User: The target is an HdeA/HdeB family protein from Hyphomicrobiales.

Target sequence: MKQLVLTAAIVLATSTTLMAQGRPDSLMMTCAQAAGLVRSSGAAVVGTGPRLYDRYVSTKAYCTPMQYIDPAWVATRDVQACNIGYLCKEQTLEFNR

Starting antibody Fv, numbered sequentially along each chain: VH: EVQLQESGPSLVKPSQTLSLTCSVTGDSITSNAWSWIRKFPGNKLEYMGYISGGGRTYYHPSLKSRISITRDTSKNQYYLQLNSVTTEDTATYYCARFDTDYWGQGTSVTVSS VL: DIVLTQSPATLSVTPGDSVSLSCRASQSVSDFLHWYQQKSHESPRLLIKYASESVSGIPSRFSGSGSGTDFTLSINSVETEDFGMYFCQQDYYPTRTFGGGTKLEIK

Backbone model:
Amino acid sequence: MKQLVLTAAIVLATSTTLMAQGRPDSLMMTCAQAAGLVRSSGAAVVGTGPRLYDRYVSTKAYCTPMQYIDPAWVATRDVQACNIGYLCKEQTLEFNR
Amino acid sequence: EVQLQESGPSLVKPSQTLSLTCSVTGDSITSNAWSWIRKFPGNKLEYMGYISGGGRTYYHPSLKSRISITRDTSKNQYYLQLNSVTTEDTATYYCARFDTDYWGQGTSVTVSS
Amino acid sequence: DIVLTQSPATLSVTPGDSVSLSCRASQSVSDFLHWYQQKSHESPRLLIKYASESVSGIPSRFSGSGSGTDFTLSINSVETEDFGMYFCQQDYYPTRTFGGGTKLEIK
């Protein structure tokens, strides 16, 4: 009976950890992990500091047709300027032209 | 299919500015980032820098004082300017997409009196 | 800066041989290492990305392995069109660097 109760507690703790996990934080990851997440997912929302986050993409295919991509560089645990992937950027529009 | 082609002079005098053009077809230069890379005699490759789809630039630290990468989105072209060249800038110059999956054919540039 | 040391500098082989080319990084670059082929009078061509990922349009006789500091490009059954220069390149750190290259030549 003790072993069954311990097993149930471990499962609940594991489930709670998964449910409580927010967006990935680049400062808690290596560059390999952060860029790998974007590369494997195609697109990922990644935190880059307290209340700082962006959506990073692996290719332009994960942007809207009107958007452009720029290489994105973020701080990670091991590298200050990790090439994590791309940001989708809005073009600067000359409205009424 | 994406294609890149370098153009510009094959001979430049020392202390002058080297200016090269990369013409891109099959992709919009605002859809990706675009690089300049050079190969010295003796097969040494050097990554020079890039211009992003939004127009931001990165330059190799050793070139930062003399390099400029610019673009003309209406022509779908981007450009290299390298100021104050010496004979050590003699190389084959390539344009390439940022991920280096597409390269131009290269253009040979000699810096000589 | 990350130094990539390729060995051997020259590799002389007969078509049909299988070969391995080495790239060693001065510090870990994880799997952020890419392989290029450059034949005479041609531009570089991407062969392998991220140490071992295949590239569309590249013959399956090319494969890559390794991570961290030690990387290998393998060519099973070298063909006559495979002779030329081979370069490794890392982009784990902000300044991209290339290896010095290995020349693959006919014996």
């Amino acid at each position: 009976m003790k072993q069954l109760v311990l097993t149930a507690a471990i499962v609940l703790a594991t489930s709670t950890t998964l449910m409580a996990q927010g967006r990935p934080d680049s400062l808690m990851m290596t560059c390999a992990q952060a860029a790998g997440l974007v590369r494997s997912s195609g697109a990922a929302v990644v935190g880059t500091g307290p209340r700082l986050y962006d959506r990073y993409v692996s290719t332009k295919a994960y942007c809207t047709p009107m958007q452009y991509i720029d290489p994105a560089w973020v701080a990670t645990r091991d590298v200050q300027a990790c090439n994590i992937g791309y940001l989708c950027k809005e073009q600067t529009l000359e409205f009424n032209r | 299919e994406v294609q890149l082609q370098e153009s510009g002079p094959s001979l430049v005098k020392p202390s002058q500015t080297l200016s090269l053009t990369c013409s891109v077809t099959g992709d919009s230069i605002t859809s990706n980032a675009w690089s300049w890379i050079r190969k010295f005699p003796g097969n040494k490759l050097e990554y020079m820098g890039y211009i992003s789809g939004g127009g931001r630039t990165y330059y190799h630290p050793s070139l930062k004082s003399r390099i400029s990468i610019t673009r003309d989105t209406s022509k779908n072209q981007y450009y290299l300017q390298l100021n104050s060249v010496t004979t050590e800038d003699t190389a084959t110059y390539y344009c390439a997409r940022f991920d280096t999956d597409y390269w131009g054919q290269g253009t040979s540039v000699t810096v000589s009196s | 800066d990350i130094v990539l040391t390729q060995s051997p500098a020259t590799l002389s082989v007969t078509p049909g041989d299988s070969v391995s080319l080495s790239c060693r990084a001065s510090q870990s670059v994880s799997d952020f290492l890419h392989w290029y082929q450059q034949k005479s009078h041609e531009s570089p061509r991407l062969l392998i990305k991220y140490a071992s990922e295949s590239v569309s349009g590249i013959p399956s006789r090319f494969s890559g392995s390794g991570s961290g500091t030690d990387f290998t490009l393998s060519i099973n059954s070298v063909e006559t069109e495979d002779f030329g220069m081979y370069f490794c390149q890392q982009d784990y750190y902000p300044t991209r660097t290339f290896g010095g290259g290995t020349k693959l030549e006919i014996k």

All structures and effects discussed here are a model's predictions, unverified by measurement.

Estimate whether VH G53K improves, impairs, or maintains binding.

Advisor: It likely impairs binding greatly. VH G53, in CDR-H2, hydrogen-bonds to target D70 through its backbone. With lysine the model finds no reliable binding arrangement, which suggests there is little room for a long side chain.

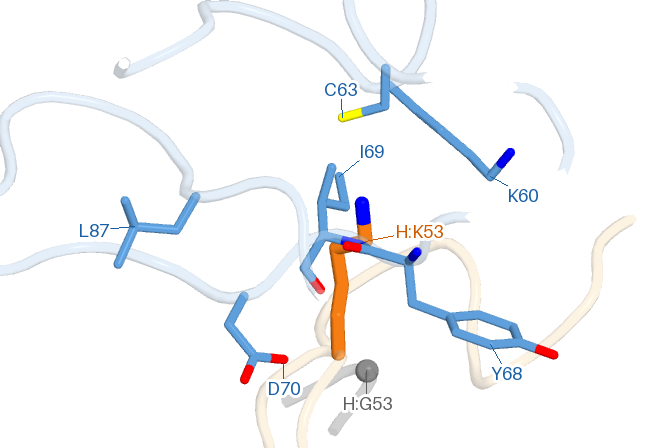
VH G53K overlaid on the earlier pose near target Y68, I69 and D70, with the old side chain gray, the new one orange and target residues blue. Only one of the repeated predictions is pictured each time, with dashes for its possible hydrogen bonds; the description keeps to bonds found in a majority of the models.

User: Does the VL Y50R variant bind more tightly than the running best?

Advisor: No, predicted binding is far weaker. VL Y50, in CDR-L2, rests against target R39, and with arginine the complex is no longer modelled with confidence. Repulsion between the two positive charges is a plausible cause.

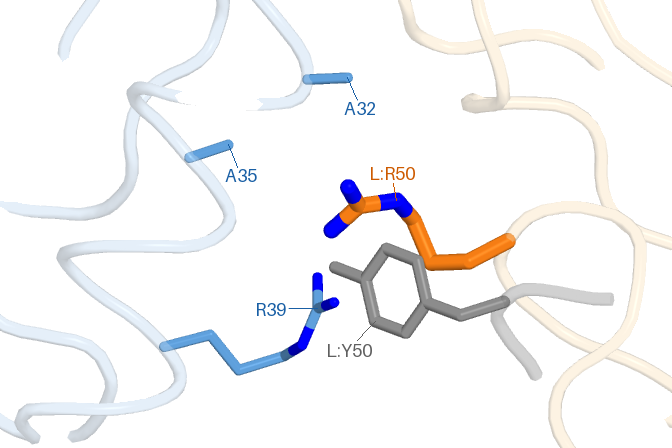
VL Y50R with target A32, A35 and R39.

User: Is VL F32V likely to be harmful to binding?

Advisor: Yes, likely very harmful. The ring of VL F32, in CDR-L1, lies against target A35 on a helix. The valine variant has no dependable pose, perhaps because its short side chain cannot cover that nonpolar spot.

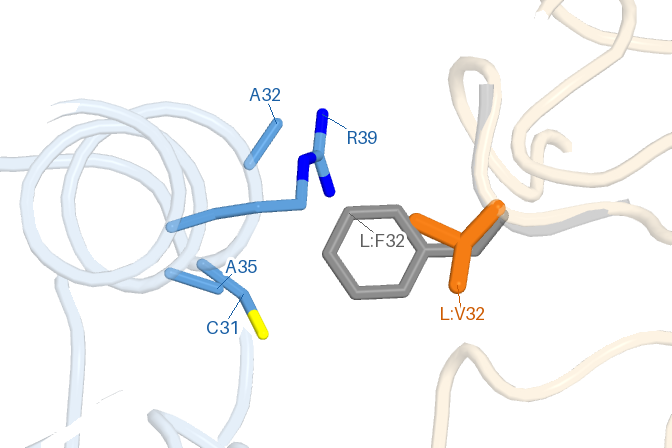
VL F32V overlaid on the earlier pose near target C31, A32 and A35.

User: How does VH G53R change affinity for the target?

Advisor: It probably lowers it sharply. As with lysine, no convincing complex replaces the one in which glycine's backbone bonds to target D70. The nearby acid apparently cannot compensate for the bulk of a long, positive side chain.

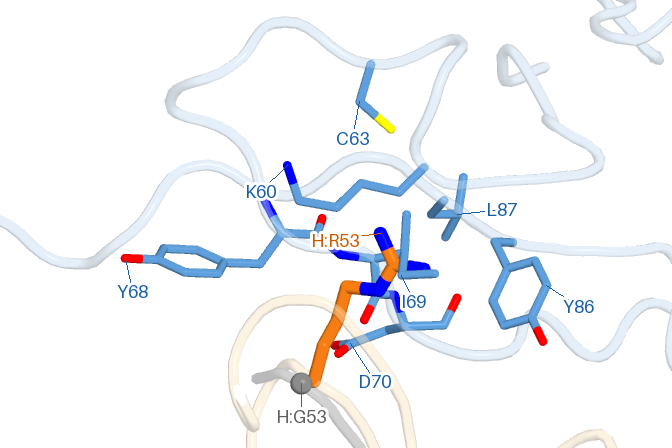
VH G53R overlaid on the earlier pose near target Y68, I69 and D70.

User: Compare the VH N32W variant with the running best: which binds more tightly?

Advisor: The variant is predicted to, and it becomes the running best. In CDR-H1, asparagine touches only target I69, while tryptophan spans both I69 and K60, probably burying more nonpolar surface.

Elsewhere, the backbone of VL D91 gains a hydrogen bond to target N83. The backbone bonds from VH G53 and G54 to target D70 disappear, as does the bond from VL Y92 to target D78.

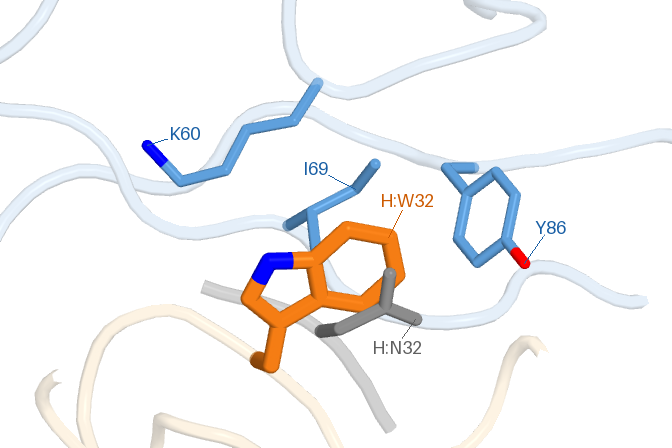
VH N32W with target K60, I69 and Y86.

User: Estimate the effect of VH F98D on binding.

Advisor: It likely impairs binding severely. VH F98, in CDR-H3, packs against target P71 and Y86, which aspartate hardly reaches. VL Y92 also loses a hydrogen bond to the backbone of target A32. A small, charged group seems a poor match for those two rings.

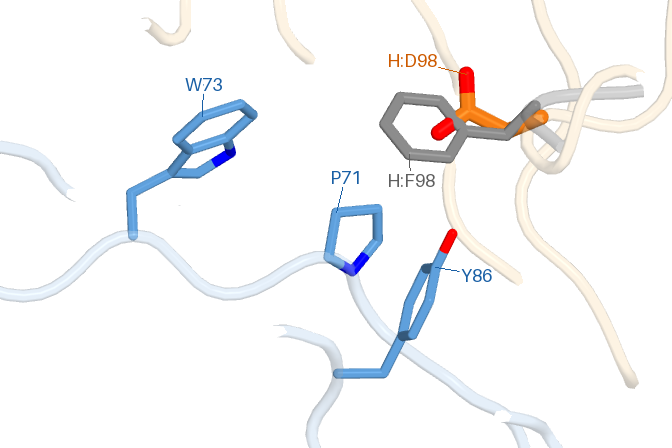
VH F98D with target P71, W73 and Y86.

User: Does the VL Y50H variant bind more tightly than the running best?

Advisor: No, predicted binding is essentially unchanged, so tyrosine stays. Histidine still lies against target R39 and adds a hydrogen bond to it, with no evident benefit. Covering the arginine may be what matters.

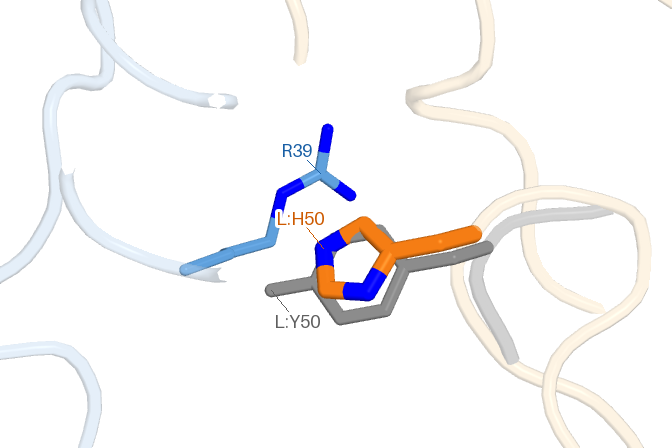
VL Y50H with target R39.

User: Is VL D91Y likely to harm binding?

Advisor: Yes, a large loss is expected. VL D91, in CDR-L3, bonds to target N83 through its backbone, and the tyrosine variant cannot be placed confidently on the target. Tyrosine has the same backbone atoms, so its ring may crowd the site or reshape the loop.

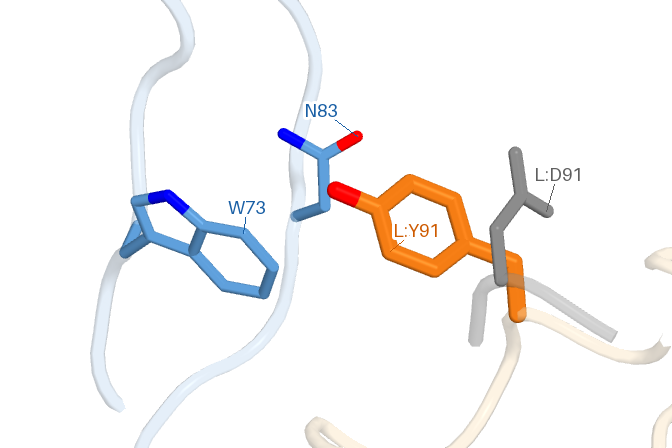
VL D91Y with target W73 and N83.

User: How does VH W32F change affinity?

Advisor: It probably lowers it. Phenylalanine touches the same target residues, K60 and I69, so the contacts alone don't explain the loss. Tryptophan's larger ring system may cover them more fully.

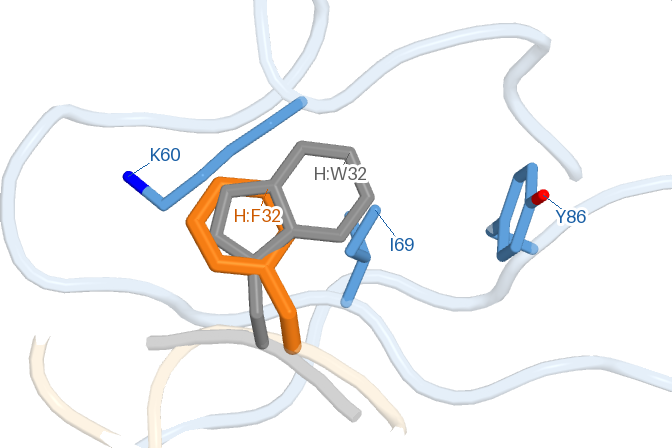
VH W32F with target K60, I69 and Y86.

User: Which binds more tightly, the VL Y50G variant or the running best?

Advisor: The running best, by a wide predicted margin. Glycine removes the side chain that leans on target R39, and no trustworthy pose remains. Since histidine is tolerated, the position seems to need some bulk without a positive charge.

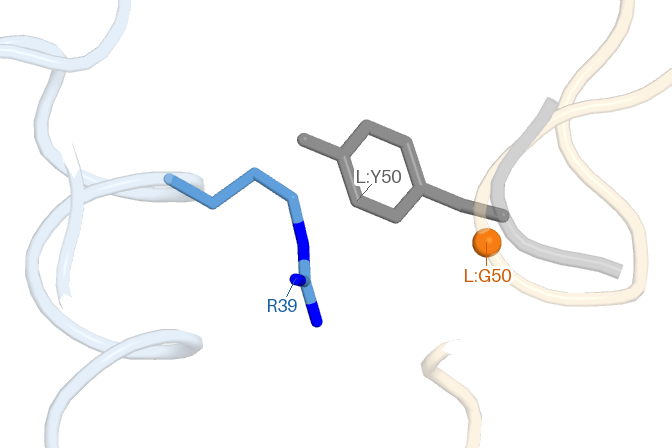
VL Y50G with target R39.

User: Estimate whether VH F98I improves, impairs, or maintains binding.

Advisor: It likely impairs binding, though less than aspartate does. Isoleucine keeps contact with target P71 and Y86, and VH S31 gains a hydrogen bond to target Q91. Nonpolar character seems to help here, but a flat aromatic ring probably fits better than a branched chain.

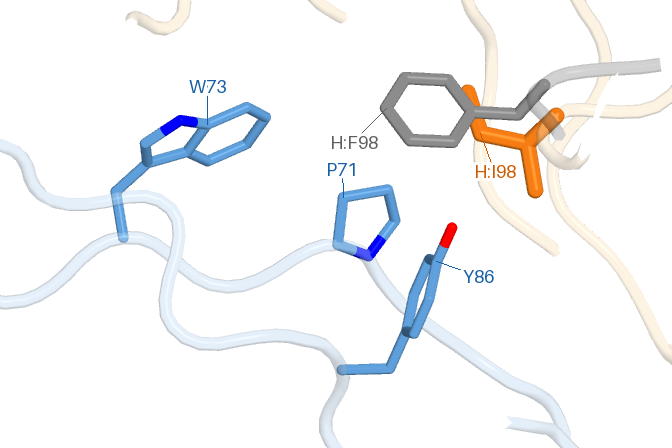
VH F98I with target P71, W73 and Y86.

User: Does the VH S31D variant bind more tightly than the running best?

Advisor: No, it is predicted to bind much more weakly. VH S31, in CDR-H1, makes a backbone-to-backbone hydrogen bond with target I69. Aspartate keeps it and touches target K60, but forms no salt bridge. VL Y92 regains its bond to target D78, while VL D91 loses its backbone bond to target N83. These changes don't clearly account for so large a drop.

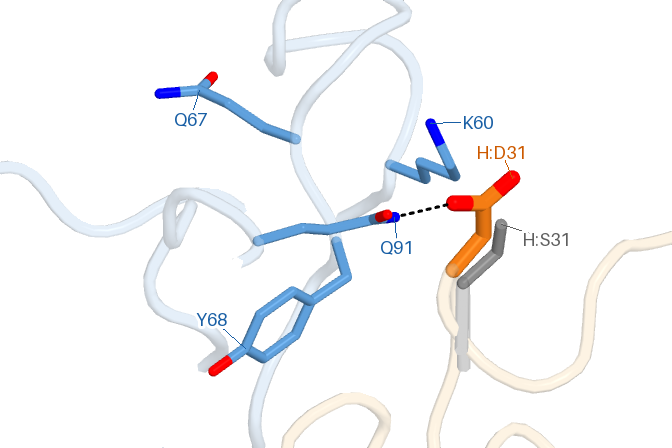
VH S31D with target K60, Q67 and Y68.

User: Is VH G53Y likely to be harmful to binding?

Advisor: Yes, likely very harmful. In the running best, this glycine only grazes target Y68 and I69. Tyrosine packs against Y68 and hydrogen-bonds to the backbone of target T92. VH W32 also reaches target Y86, and VL Y92 bonds to target D78.

The added contacts don't explain the loss. Together with lysine and arginine, the result suggests that this loop needs glycine's small size or flexibility.

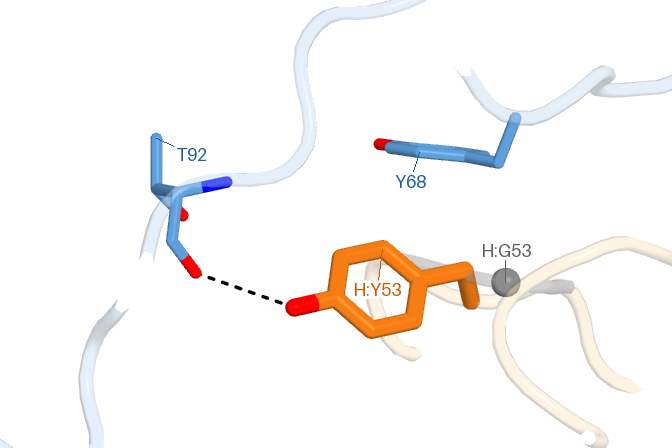
VH G53Y with target Y68 and T92.

User: How does VH S31Q change affinity for the target?

Advisor: It probably raises it, and this variant becomes the running best. Glutamine preserves the backbone bond to target I69, and it both packs against and hydrogen-bonds to target K60. Its longer, neutral side chain may reach a bonding position that serine and aspartate miss.

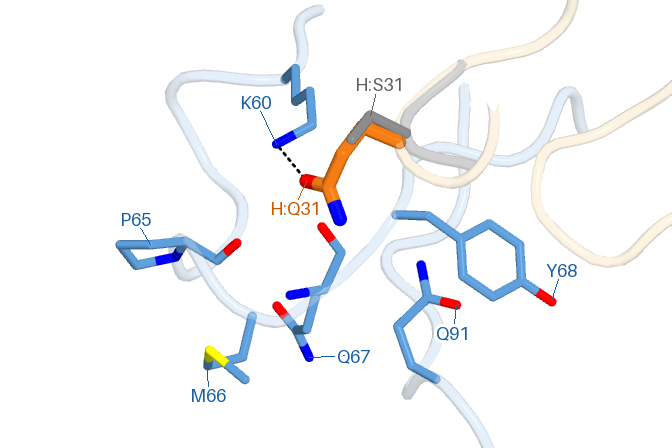
VH S31Q with target K60, Q67 and Y68.

User: Compare the VL Y92M variant with the running best: which binds more tightly?

Advisor: The model favors the variant, so the substitution is carried forward. In CDR-L3, tyrosine packs against target C31 and A32 and bonds to the A32 backbone. Methionine gives up A32 but keeps the C31 contact and a backbone-to-backbone bond with target N83.

VL F32 now also touches target C31, while VL E53 loses its salt bridge to target R39. The flexible methionine may let nonpolar groups settle better around C31, though the contacts leave the cause uncertain.

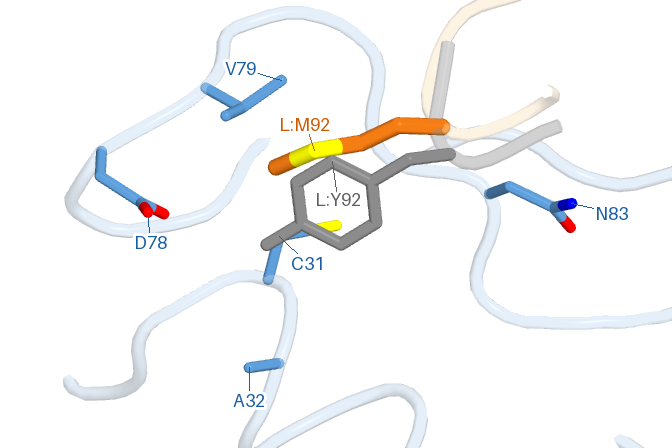
VL Y92M with target C31, A32 and N83.

User: Estimate what VL Y93E does to binding.

Advisor: It likely maintains binding, and tyrosine is retained. VL Y93, in CDR-L3, rests on target V79, whereas glutamate only brushes target W73 and A81. The V79 contact therefore appears to contribute little.

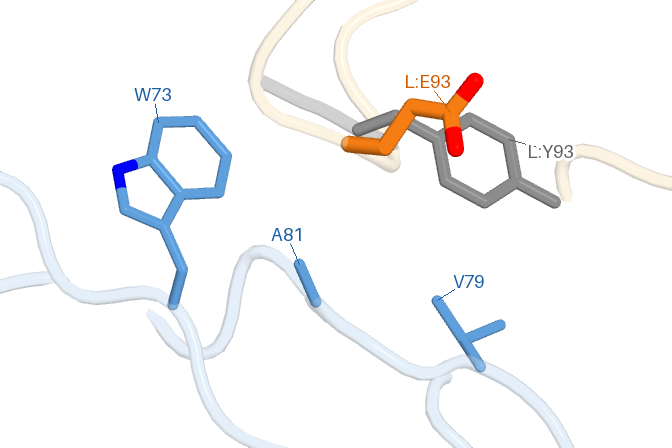
VL Y93E with target W73, V79 and A81.

User: Does the VL Y50L variant bind more tightly than the running best?

Advisor: No, computed binding is about the same, and the running best stands. Leucine lies against target R39 as tyrosine does, suggesting that neither an aromatic ring nor a hydrogen bond is required.

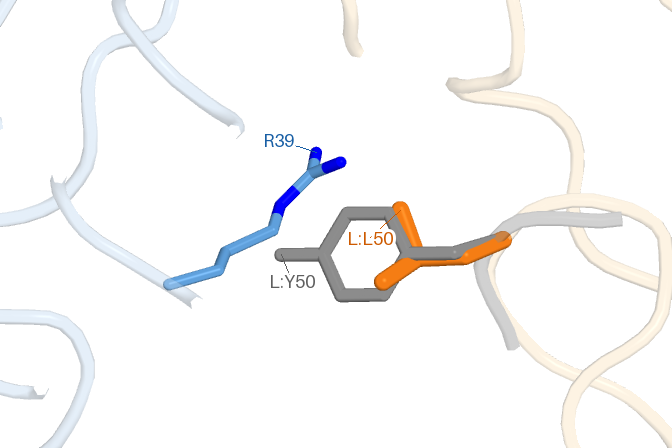
VL Y50L with target R39.

User: Is VH W32G likely to be harmful to binding?

Advisor: Yes, likely harmful. Tryptophan's packing against target K60 and I69 shrinks to faint contact with Y68 and I69, and VH Q31 loses its backbone bond to I69. VH T30 and S52 gain hydrogen bonds to target Q91 and D70, respectively, and VH R56 no longer sits close to the like charge of target K89. These gains apparently cannot replace the large ring.

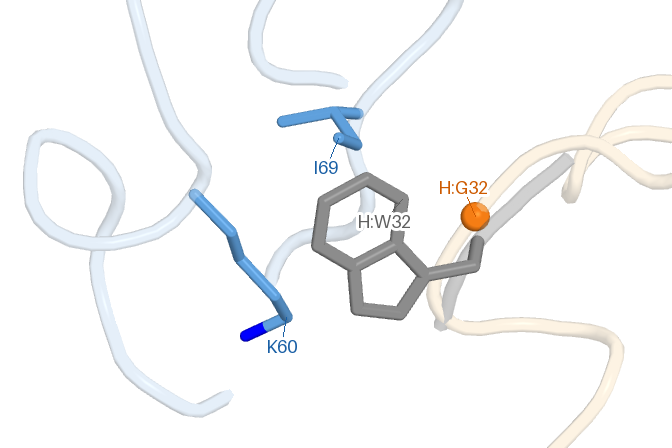
VH W32G with target K60 and I69.

User: Which design is best overall, and what does this target want from a binder?

Advisor: The best design carries VH S31Q, VH N32W and VL Y92M. It is predicted to bind far better than the start, with a confidently modelled interface.

Final sequence: VH: EVQLQESGPSLVKPSQTLSLTCSVTGDSITQWAWSWIRKFPGNKLEYMGYISGGGRTYYHPSLKSRISITRDTSKNQYYLQLNSVTTEDTATYYCARFDTDYWGQGTSVTVSS VL: DIVLTQSPATLSVTPGDSVSLSCRASQSVSDFLHWYQQKSHESPRLLIKYASESVSGIPSRFSGSGSGTDFTLSINSVETEDFGMYFCQQDMYPTRTFGGGTKLEIK

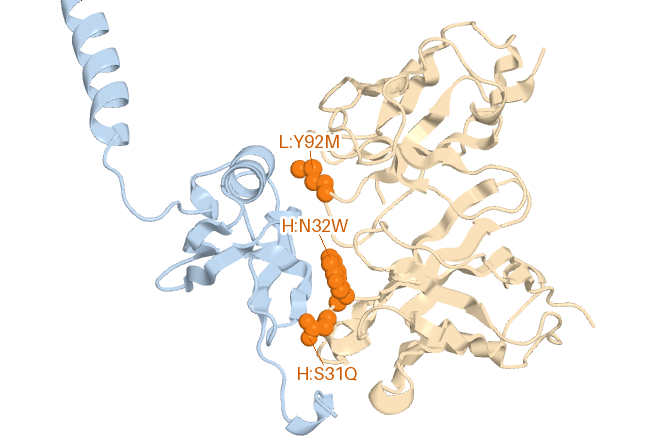
The final complex, with the target pale blue, the binder pale orange and side chains that differ from the start as orange spheres.

Around target K60 and I69, the predictions favor tryptophan at VH 32 and a long, neutral hydrogen-bonding residue, glutamine, at VH 31. Against target P71 and Y86, they favor aromatic VH F98. On the helix bearing target C31 and A35, they favor nonpolar VL F32 and M92, with VL D91 bonding to nearby target N83.

Target R39 is best covered by a sizeable neutral side chain at VL 50, where tyrosine, histidine and leucine fare alike. VL 93 tolerates glutamate. Salt bridges from VL D31 to target R39 and from VH R56 to target D70 are also modelled, though no variant tests them.

The predictions disfavor bulk at VH 53, tyrosine at VL 91, arginine or glycine at VL 50, aspartate at VH 31 or 98, and smaller side chains at VH 32, VH 98 or VL 32. Extra contacts alone do not ensure better predicted binding.